A protease cleft poses a mixed chemical problem: a binder must pair with exposed backbone groups, cover nonpolar surfaces and accommodate charged side chains, all within a narrow space. The cleft in this case belonged to Pro-Pro endopeptidase from Clostridioides difficile, a zinc enzyme that cuts between consecutive prolines, and the starting design was a minibinder of 83 residues. All structures and effects on binding were computed predictions, and none was measured.

Target sequence: DSTTIQQNKDTLSQIVVFPTGNYDKNEANAMVNRLANIDGKYLNALKQNNLKIKLLSGKLTDEKEYAYLKGVVPKGWEGTGKTWDDVPGLGGSTVALRIGFSNKGKGHDAINLELHETAHAIDHIVLNDISKSAQFKQIFAKEGRSLGNVNYLGVYPEEFFAESFAYYYLNQDTNSKLKSACPQTYSFLQNLAK

Starting binder: PKPYLYPVMLFLEDPEAKKIMAFVITLRALLNADDDDDDLDDLDLDELIEKFHSRSPERQREIIRRMRDDYGIAPEVIARLER

Computed backbone of the complex, before any changes:
Amino acid sequence: DSTTIQQNKDTLSQIVVFPTGNYDKNEANAMVNRLANIDGKYLNALKQNNLKIKLLSGKLTDEKEYAYLKGVVPKGWEGTGKTWDDVPGLGGSTVALRIGFSNKGKGHDAINLELHETAHAIDHIVLNDISKSAQFKQIFAKEGRSLGNVNYLGVYPEEFFAESFAYYYLNQDTNSKLKSACPQTYSFLQNLAK
Amino acid sequence: PKPYLYPVMLFLEDPEAKKIMAFVITLRALLNADDDDDDLDDLDLDELIEKFHSRSPERQREIIRRMRDDYGIAPEVIARLER
Repeated sequence: DSTTIQQNKDTLSQIVVFPTGNYDKNEANAMVNRLANIDGKYLNALKQNNLKIKLLSGKLTDEKEYAYLKGVVPKGWEGTGKTWDDVPGLGGSTVALRIGFSNKGKGHDAINLELHETAHAIDHIVLNDISKSAQFKQIFAKEGRSLGNVNYLGVYPEEFFAESFAYYYLNQDTNSKLKSACPQTYSFLQNLAK
Repeated sequence: PKPYLYPVMLFLEDPEAKKIMAFVITLRALLNADDDDDDLDDLDLDELIEKFHSRSPERQREIIRRMRDDYGIAPEVIARLER
């Protein structure tokens, strides 16, 4: 579906903000290509809401808008010795992502950084926090412990939503894994896209 | 204004830190399930343990059971609740 993917890339060109100065342009482009797998319905809605996906060459807390988070411990990170200075990506009202940190194991345990964090923005901005709805919480209660990271994804419905969304859109292998492990979540995401 | 932000899921190299993080997250979640009071998000571990002890003995046993059976929290960490 190359026409749909190209349309998504065109939409993303109005959402993605590249860093100033030197950065890994090939990896930044690869991140955009992976984001282009997200259904165009969501990408268009993010554009309409003026959401920017900021790609960064340095720490999130080096950005002016996030400098207030320097030294601050994120909720759920208590006792870890880590702060927002150590976070490679964030999502919600805004999206900011360090280039080069996309893969699981690069300072985070999500299947893909940019898809997971963008899913938080879609949940919050486009879907009115649907991850916290009674409908999704019923699905979450049954399937939230079936995608690994049980003490995180099995605890926070918004994190289970974001990670499930990332599995659904990243590639065919992760899509199939979600369908097998979390069939009700899979159907829910399939129906949302319609 | 404070943005509505989620950090990406944390990867910890230190296995002891992972156990403590899992314990804190799970305990907070199980306590929140009973309570309309959402102030638990601001509580540190010692405060969460005090909140746990404020529950009925039956609820305390149920929380321990869920931590062990549903969430796989290590017995040596759960033992902190029994002091």

In the starting model, binder residues Tyr4 to Leu12 ran along the cleft, while the binder's first helix lay against the target's Glu78, Thr80, Asn151, Val155 and Tyr156. Each trial made one change to the baseline, the best design up to that point, and was compared with it.

Trial 1 changed binder Met9 to Leu, and computed binding stayed about level. This loop methionine had formed a backbone hydrogen bond with target Asp109 and nestled among Ala110, Tyr152 and Leu153. The variant could not be placed reliably, so whether leucine did the same remained unknown. Met9 was kept.

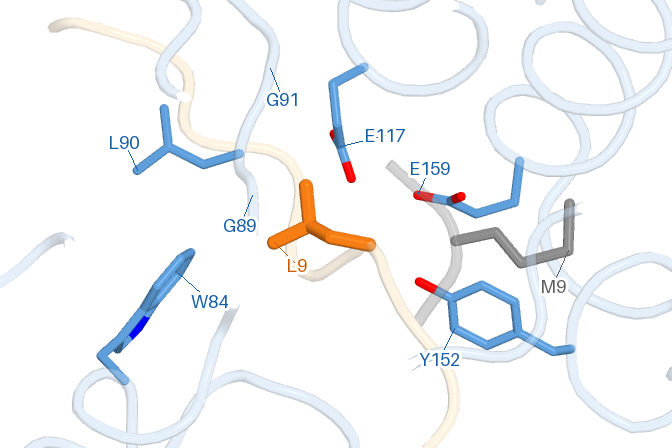
Met9 to Leu, with the old binder laid onto the new pose, showing the old side chain in gray, the new in orange and target residues, including Trp84, Glu117 and Tyr152, in blue. Throughout, dashed lines are the polar contacts of just the one model drawn; the text follows the consensus of the predictions, so the two can differ.

In trial 2, binder Thr26 to Ser ranked about the same. This first-helix position lost its hydrogen bond to target Asn151, while backbone hydrogen bonds appeared elsewhere, to target Trp77 and Arg145. Either the original bond mattered little or the new ones offset it. The baseline stood.

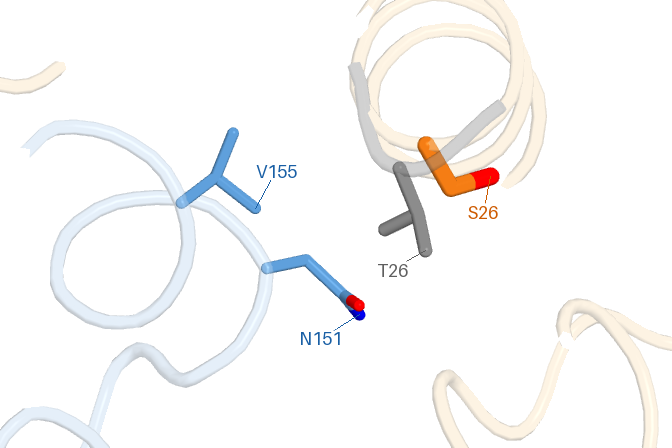
Thr26 to Ser, beside target Asn151 and Val155.

Trial 3 took binder Tyr6 to Gly, with a slightly negative predicted effect. From the binder's strand, tyrosine had paired backbones with target Gly91, rested against His120 and Glu158, and hydrogen-bonded to Lys132. The glycine pose was uncertain, but losing the ring and loosening the strand could each have carried a small cost.

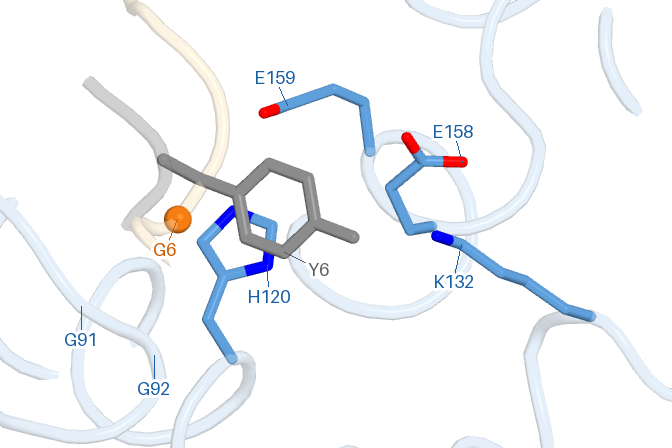
Tyr6 to Gly, with target Gly91, His120, Lys132 and Glu158.

Changing binder Val8 to Met in trial 4 left the ranking essentially unmoved. The loop valine had touched target Pro88, His108 and Leu113, with its backbone bonded to Gly89 and Glu117. No dependable model showed where the longer side chain went, and valine stayed.

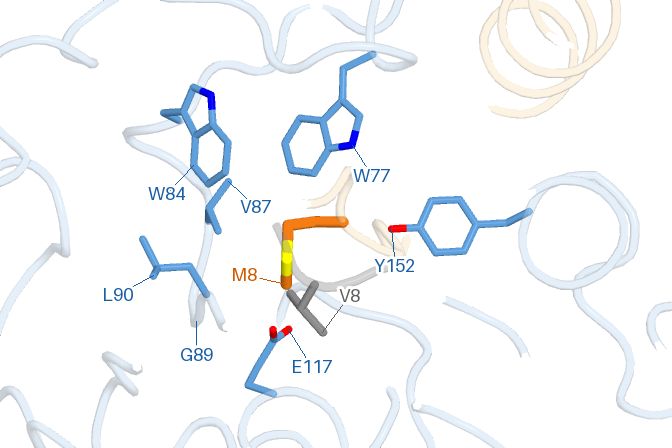
Val8 to Met, near target Trp77, Gly89 and Glu117.

Trial 5 changed binder Ile25 to Asn, and computed binding went up. Isoleucine, on the first helix, had leaned on target Val155 and Tyr156. Asparagine kept the contact with Tyr156 and hydrogen-bonded both to it and to the backbone of target Gly76. Binder Arg28 also gained a hydrogen bond to Tyr156. An amide can donate and accept hydrogen bonds, so it probably satisfied polar groups that a hydrocarbon could not. This design became the baseline.

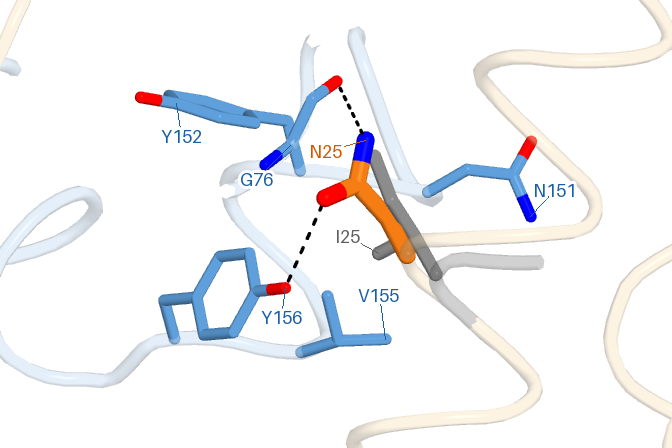
Ile25 to Asn, among target Gly76, Val155 and Tyr156.

With binder Asp44 to Asn, trial 6 ranked slightly worse. Neither residue made a lasting contact with the target from this loop. The change removed a negative charge and a few contacts shifted elsewhere, but these offered no clear explanation.

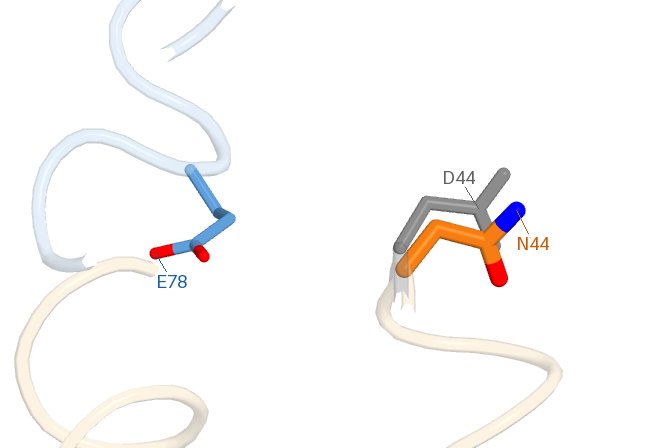
Asp44 to Asn, shown with target Glu78.

In trial 7, binder Arg28 to His made the modelled interface deteriorate. Arginine had reached from the first helix to form a salt bridge with target Glu78, hydrogen-bond to Tyr156 and touch Lys75. Histidine is shorter and mostly uncharged, so it probably could not replace these interactions, although its pose was too uncertain to confirm this.

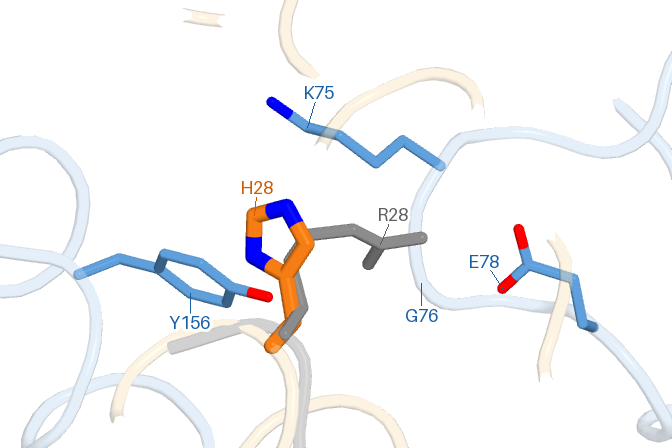
Arg28 to His, with target Lys75, Glu78 and Tyr156.

Trial 8 changed binder Tyr4 to Trp, and computed binding went down sharply. Just ahead of the strand, tyrosine had lain against target His124 while its backbone paired with Ser93. The variant had no trustworthy placement. One possibility was that the bulkier indole could not fit without disturbing that pairing.

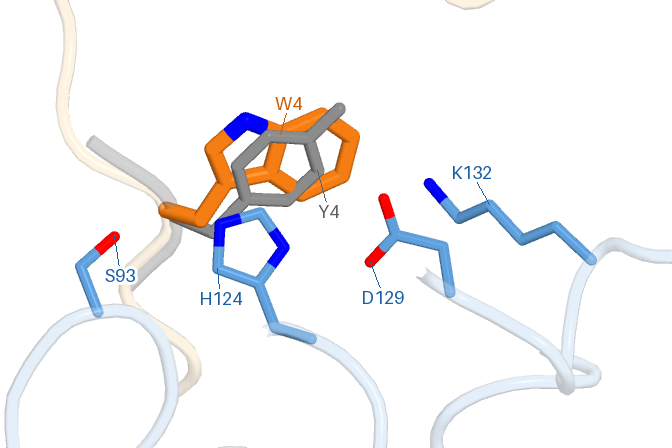
Tyr4 to Trp, beside target Ser93, His124, Asp129 and Lys132.

For binder Asn25 to Pro, in trial 9, the predicted effect was strongly negative. Proline lacks the side-chain amide that had apparently linked target Gly76 and Tyr156, and it also lacks the backbone NH needed within a helix. Both losses may have contributed, but no reliable structure was available to separate them.

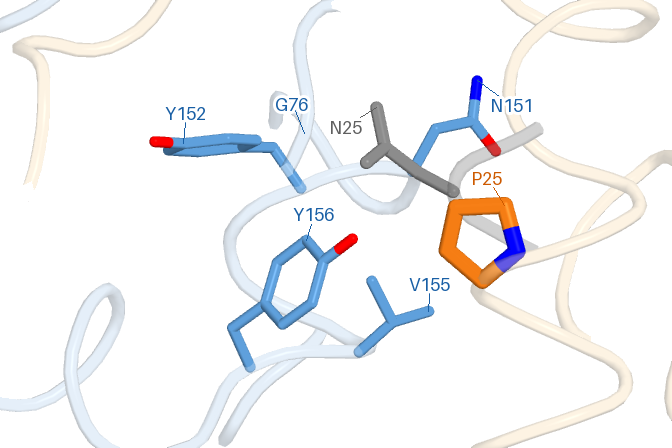
Asn25 to Pro, with target Gly76, Asn151 and Tyr156.

Trial 10, binder Tyr6 to Trp, had a roughly neutral predicted effect. Tryptophan preserved the pairing with target Gly91 and the contacts with His120 and Glu158. It gave up the hydrogen bond to target Lys132 but reached Lys75, Tyr156 and Glu159. Taken with the glycine result, this suggested a mild preference for a large side chain, with either ring serving. Tyr6 was retained.

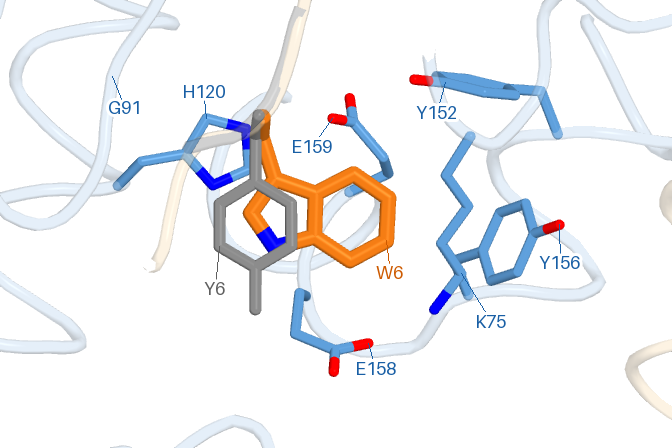
Tyr6 to Trp, among target Lys75, Gly91, His120 and Glu158.

When trial 11 changed binder Thr26 to Gln, computed binding held steady. Glutamine maintained the hydrogen bond to target Asn151 and added contact with Val155, while binder Asn25 exchanged its bond to the target's Gly76 backbone for one to the Asn151 backbone. The polar network seemed to rearrange without net gain, and the change was not adopted.

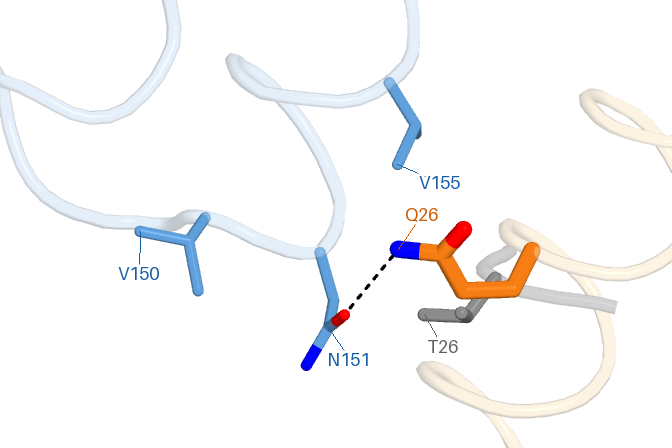
Thr26 to Gln, near target Val150, Asn151 and Val155.

Binder Pro7 to Arg ranked worse in trial 12. The strand proline had occupied a nonpolar pocket formed by target Pro74, Trp77, Trp84 and Val87. A long, charged side chain was probably a poor match for that enclosure, though the model could not settle on a position for the variant.

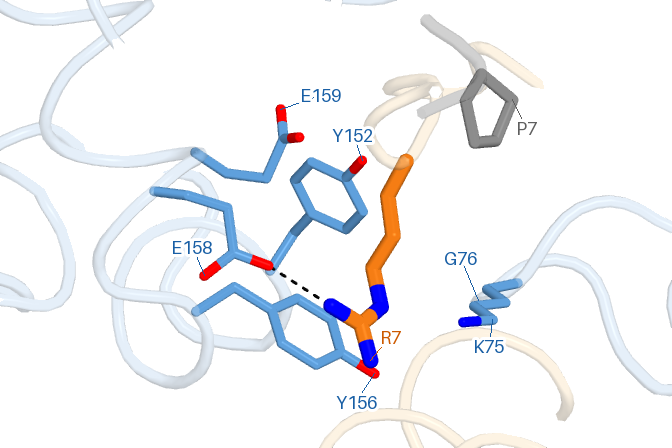
Pro7 to Arg, with the old binder laid onto the new pose, near target Lys75, Tyr152, Glu158 and Glu159.

Trial 13 changed binder Met9 to Gln, and the modelled interface deteriorated. Glutamine stayed in the same pocket, kept the backbone bond to target Asp109 and even added hydrogen bonds to Asn149 and Glu163. Elsewhere, binder Arg28 lost its bond to target Tyr156. Burying an amide means stripping water from it, and the new bonds may not have repaid that cost. Leucine, which had been tolerated, carries no such penalty.

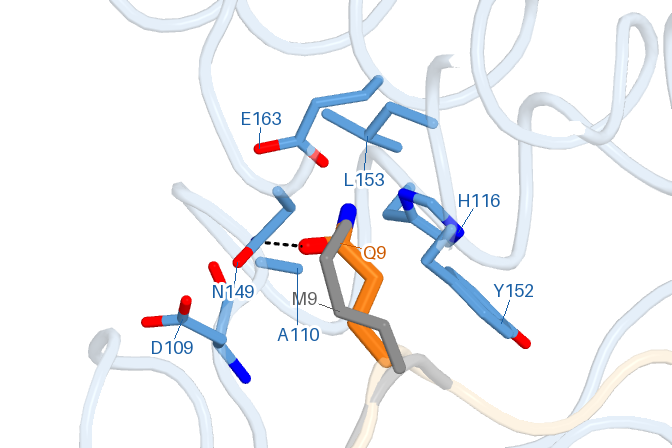
Met9 to Gln, with target Asp109, Asn149, Tyr152 and Glu163.

In trial 14, binder Met9 to Phe ranked level with the baseline. The ring retained methionine's contacts and also touched target His116. Across the variants tried here, nonpolar character appeared to matter more than exact shape. Methionine remained in place.

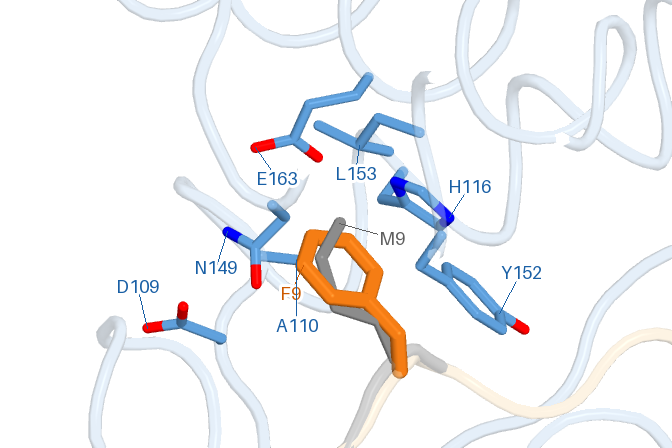
Met9 to Phe, among target Ala110, His116, Tyr152 and Leu153.

Trial 15 changed binder Leu10 to Pro, and computed binding went up by a large margin. The loop leucine had lain against target Trp77, Thr80 and Lys82. Proline kept Trp77 and Thr80, left Lys82 and met target Tyr152, while binder Phe11 gained contact with target Gly105. Proline rings sit well against aromatic side chains and restrict backbone rotation, so the change may have both improved the fit and held the loop in its bound shape. It was carried into the new baseline alongside Asn25.

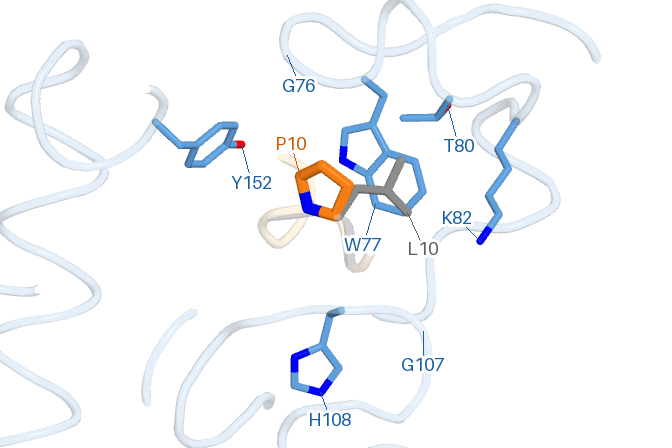
Leu10 to Pro, with target Trp77, Thr80, Lys82 and Tyr152.

After binder Ala29 to Gly in trial 16, the modelled interface improved. Alanine, on the first helix, had pressed against target Val155, whereas glycine only grazed Val155 and Tyr156. Binder Tyr71 gained contact with target Gly154, and binder Pro10 lost contact with target Thr80. Removing the methyl group may have let neighbouring parts of the binder settle closer, although the contacts did not establish this. Gly29 joined the baseline.

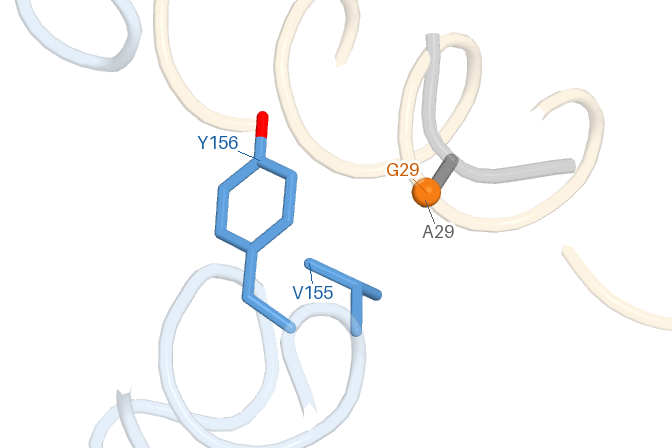
Ala29 to Gly, beside target Val155 and Tyr156.

The predicted effect of binder Met21 to Gln, in trial 17, was negative. Both side chains merely brushed the target near Gly76 and Glu78, so direct contacts did not account for the result. Methionine may instead have helped support the first helix within the binder.

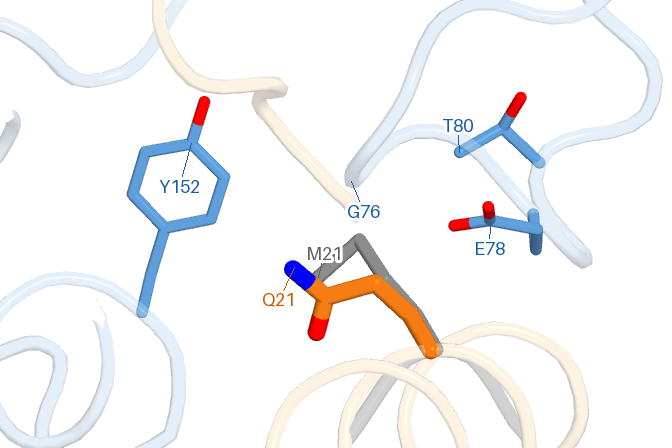
Met21 to Gln, near target Gly76, Glu78, Thr80 and Tyr152.

Trial 18 took binder Pro7 to Ala, and computed binding scarcely moved. Alanine touched the same target residues, Pro74, Trp77, Trp84 and Val87, and its backbone hydrogen-bonded to Tyr152. Set beside the arginine result, this implied that a compact nonpolar residue sufficed, with or without a ring. The baseline kept Pro7.

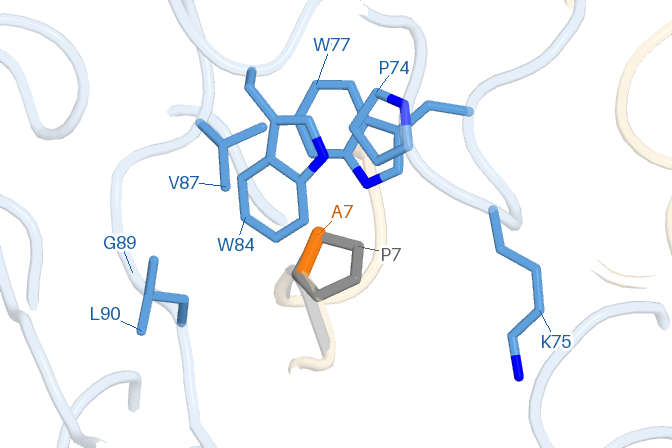
Pro7 to Ala, among target Pro74, Trp77, Trp84 and Val87.

In trial 19, binder Ala17 to Tyr ranked far worse. Alanine, on the first helix, had made only glancing contact with target Gly79. There may have been no room for a large ring so close to that target loop, but the variant gave no credible pose in which to check.

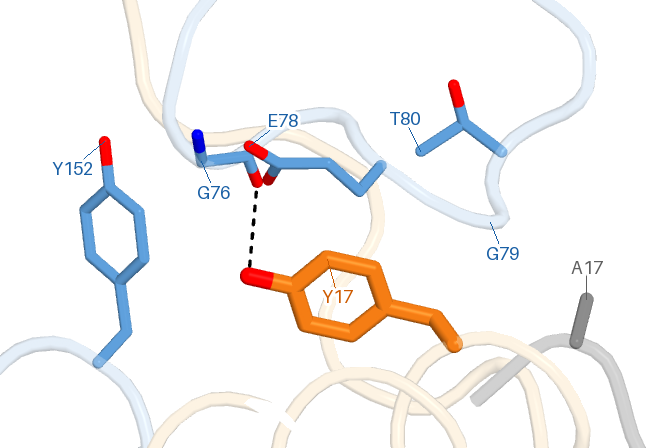
Ala17 to Tyr, with target Glu78, Gly79 and Thr80.

The best design was therefore the baseline from trial 16, which combined Ile25 to Asn, Leu10 to Pro and Ala29 to Gly. It ranked far better than the start, and its interface was predicted with confidence.

Final binder: PKPYLYPVMPFLEDPEAKKIMAFVNTLRGLLNADDDDDDLDDLDLDELIEKFHSRSPERQREIIRRMRDDYGIAPEVIARLER

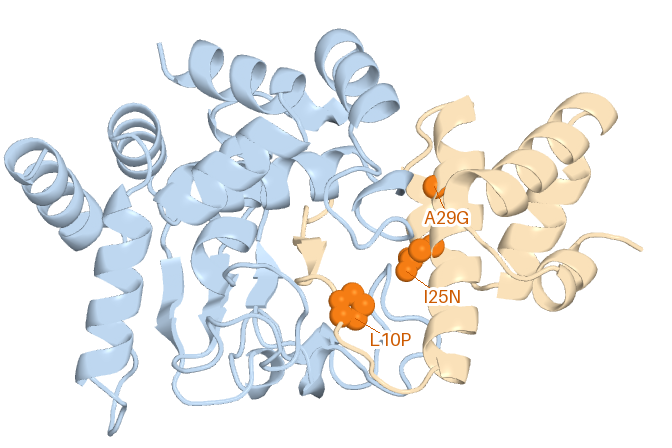
The whole final complex, with the target in pale blue, the binder in pale orange and the side chains that differ from the start as orange spheres.

Overall, the predictions favored an extended binder segment whose backbone, at positions 4, 6, 8 and 9, paired with target Ser93, Gly91, Gly89 and Asp109, respectively. Along it, they preferred tyrosine over tryptophan at 4, an aromatic ring by a small margin at 6, a compact nonpolar residue at 7 and a nonpolar side chain at 9. Valine and methionine ranked alike at 8. The largest predicted gain came from proline at 10, against target Trp77 and Tyr152.

On the binder's first helix, the predictions favored asparagine at 25 to bridge target Gly76 and Tyr156, arginine at 28 opposite target Glu78, and glycine at 29, while position 26 accepted each polar residue tried. The binder changes they argued against most strongly were added bulk at 4 or 17 and proline at 25, followed by arginine at 7, glutamine at 9 or 21, and histidine at 28.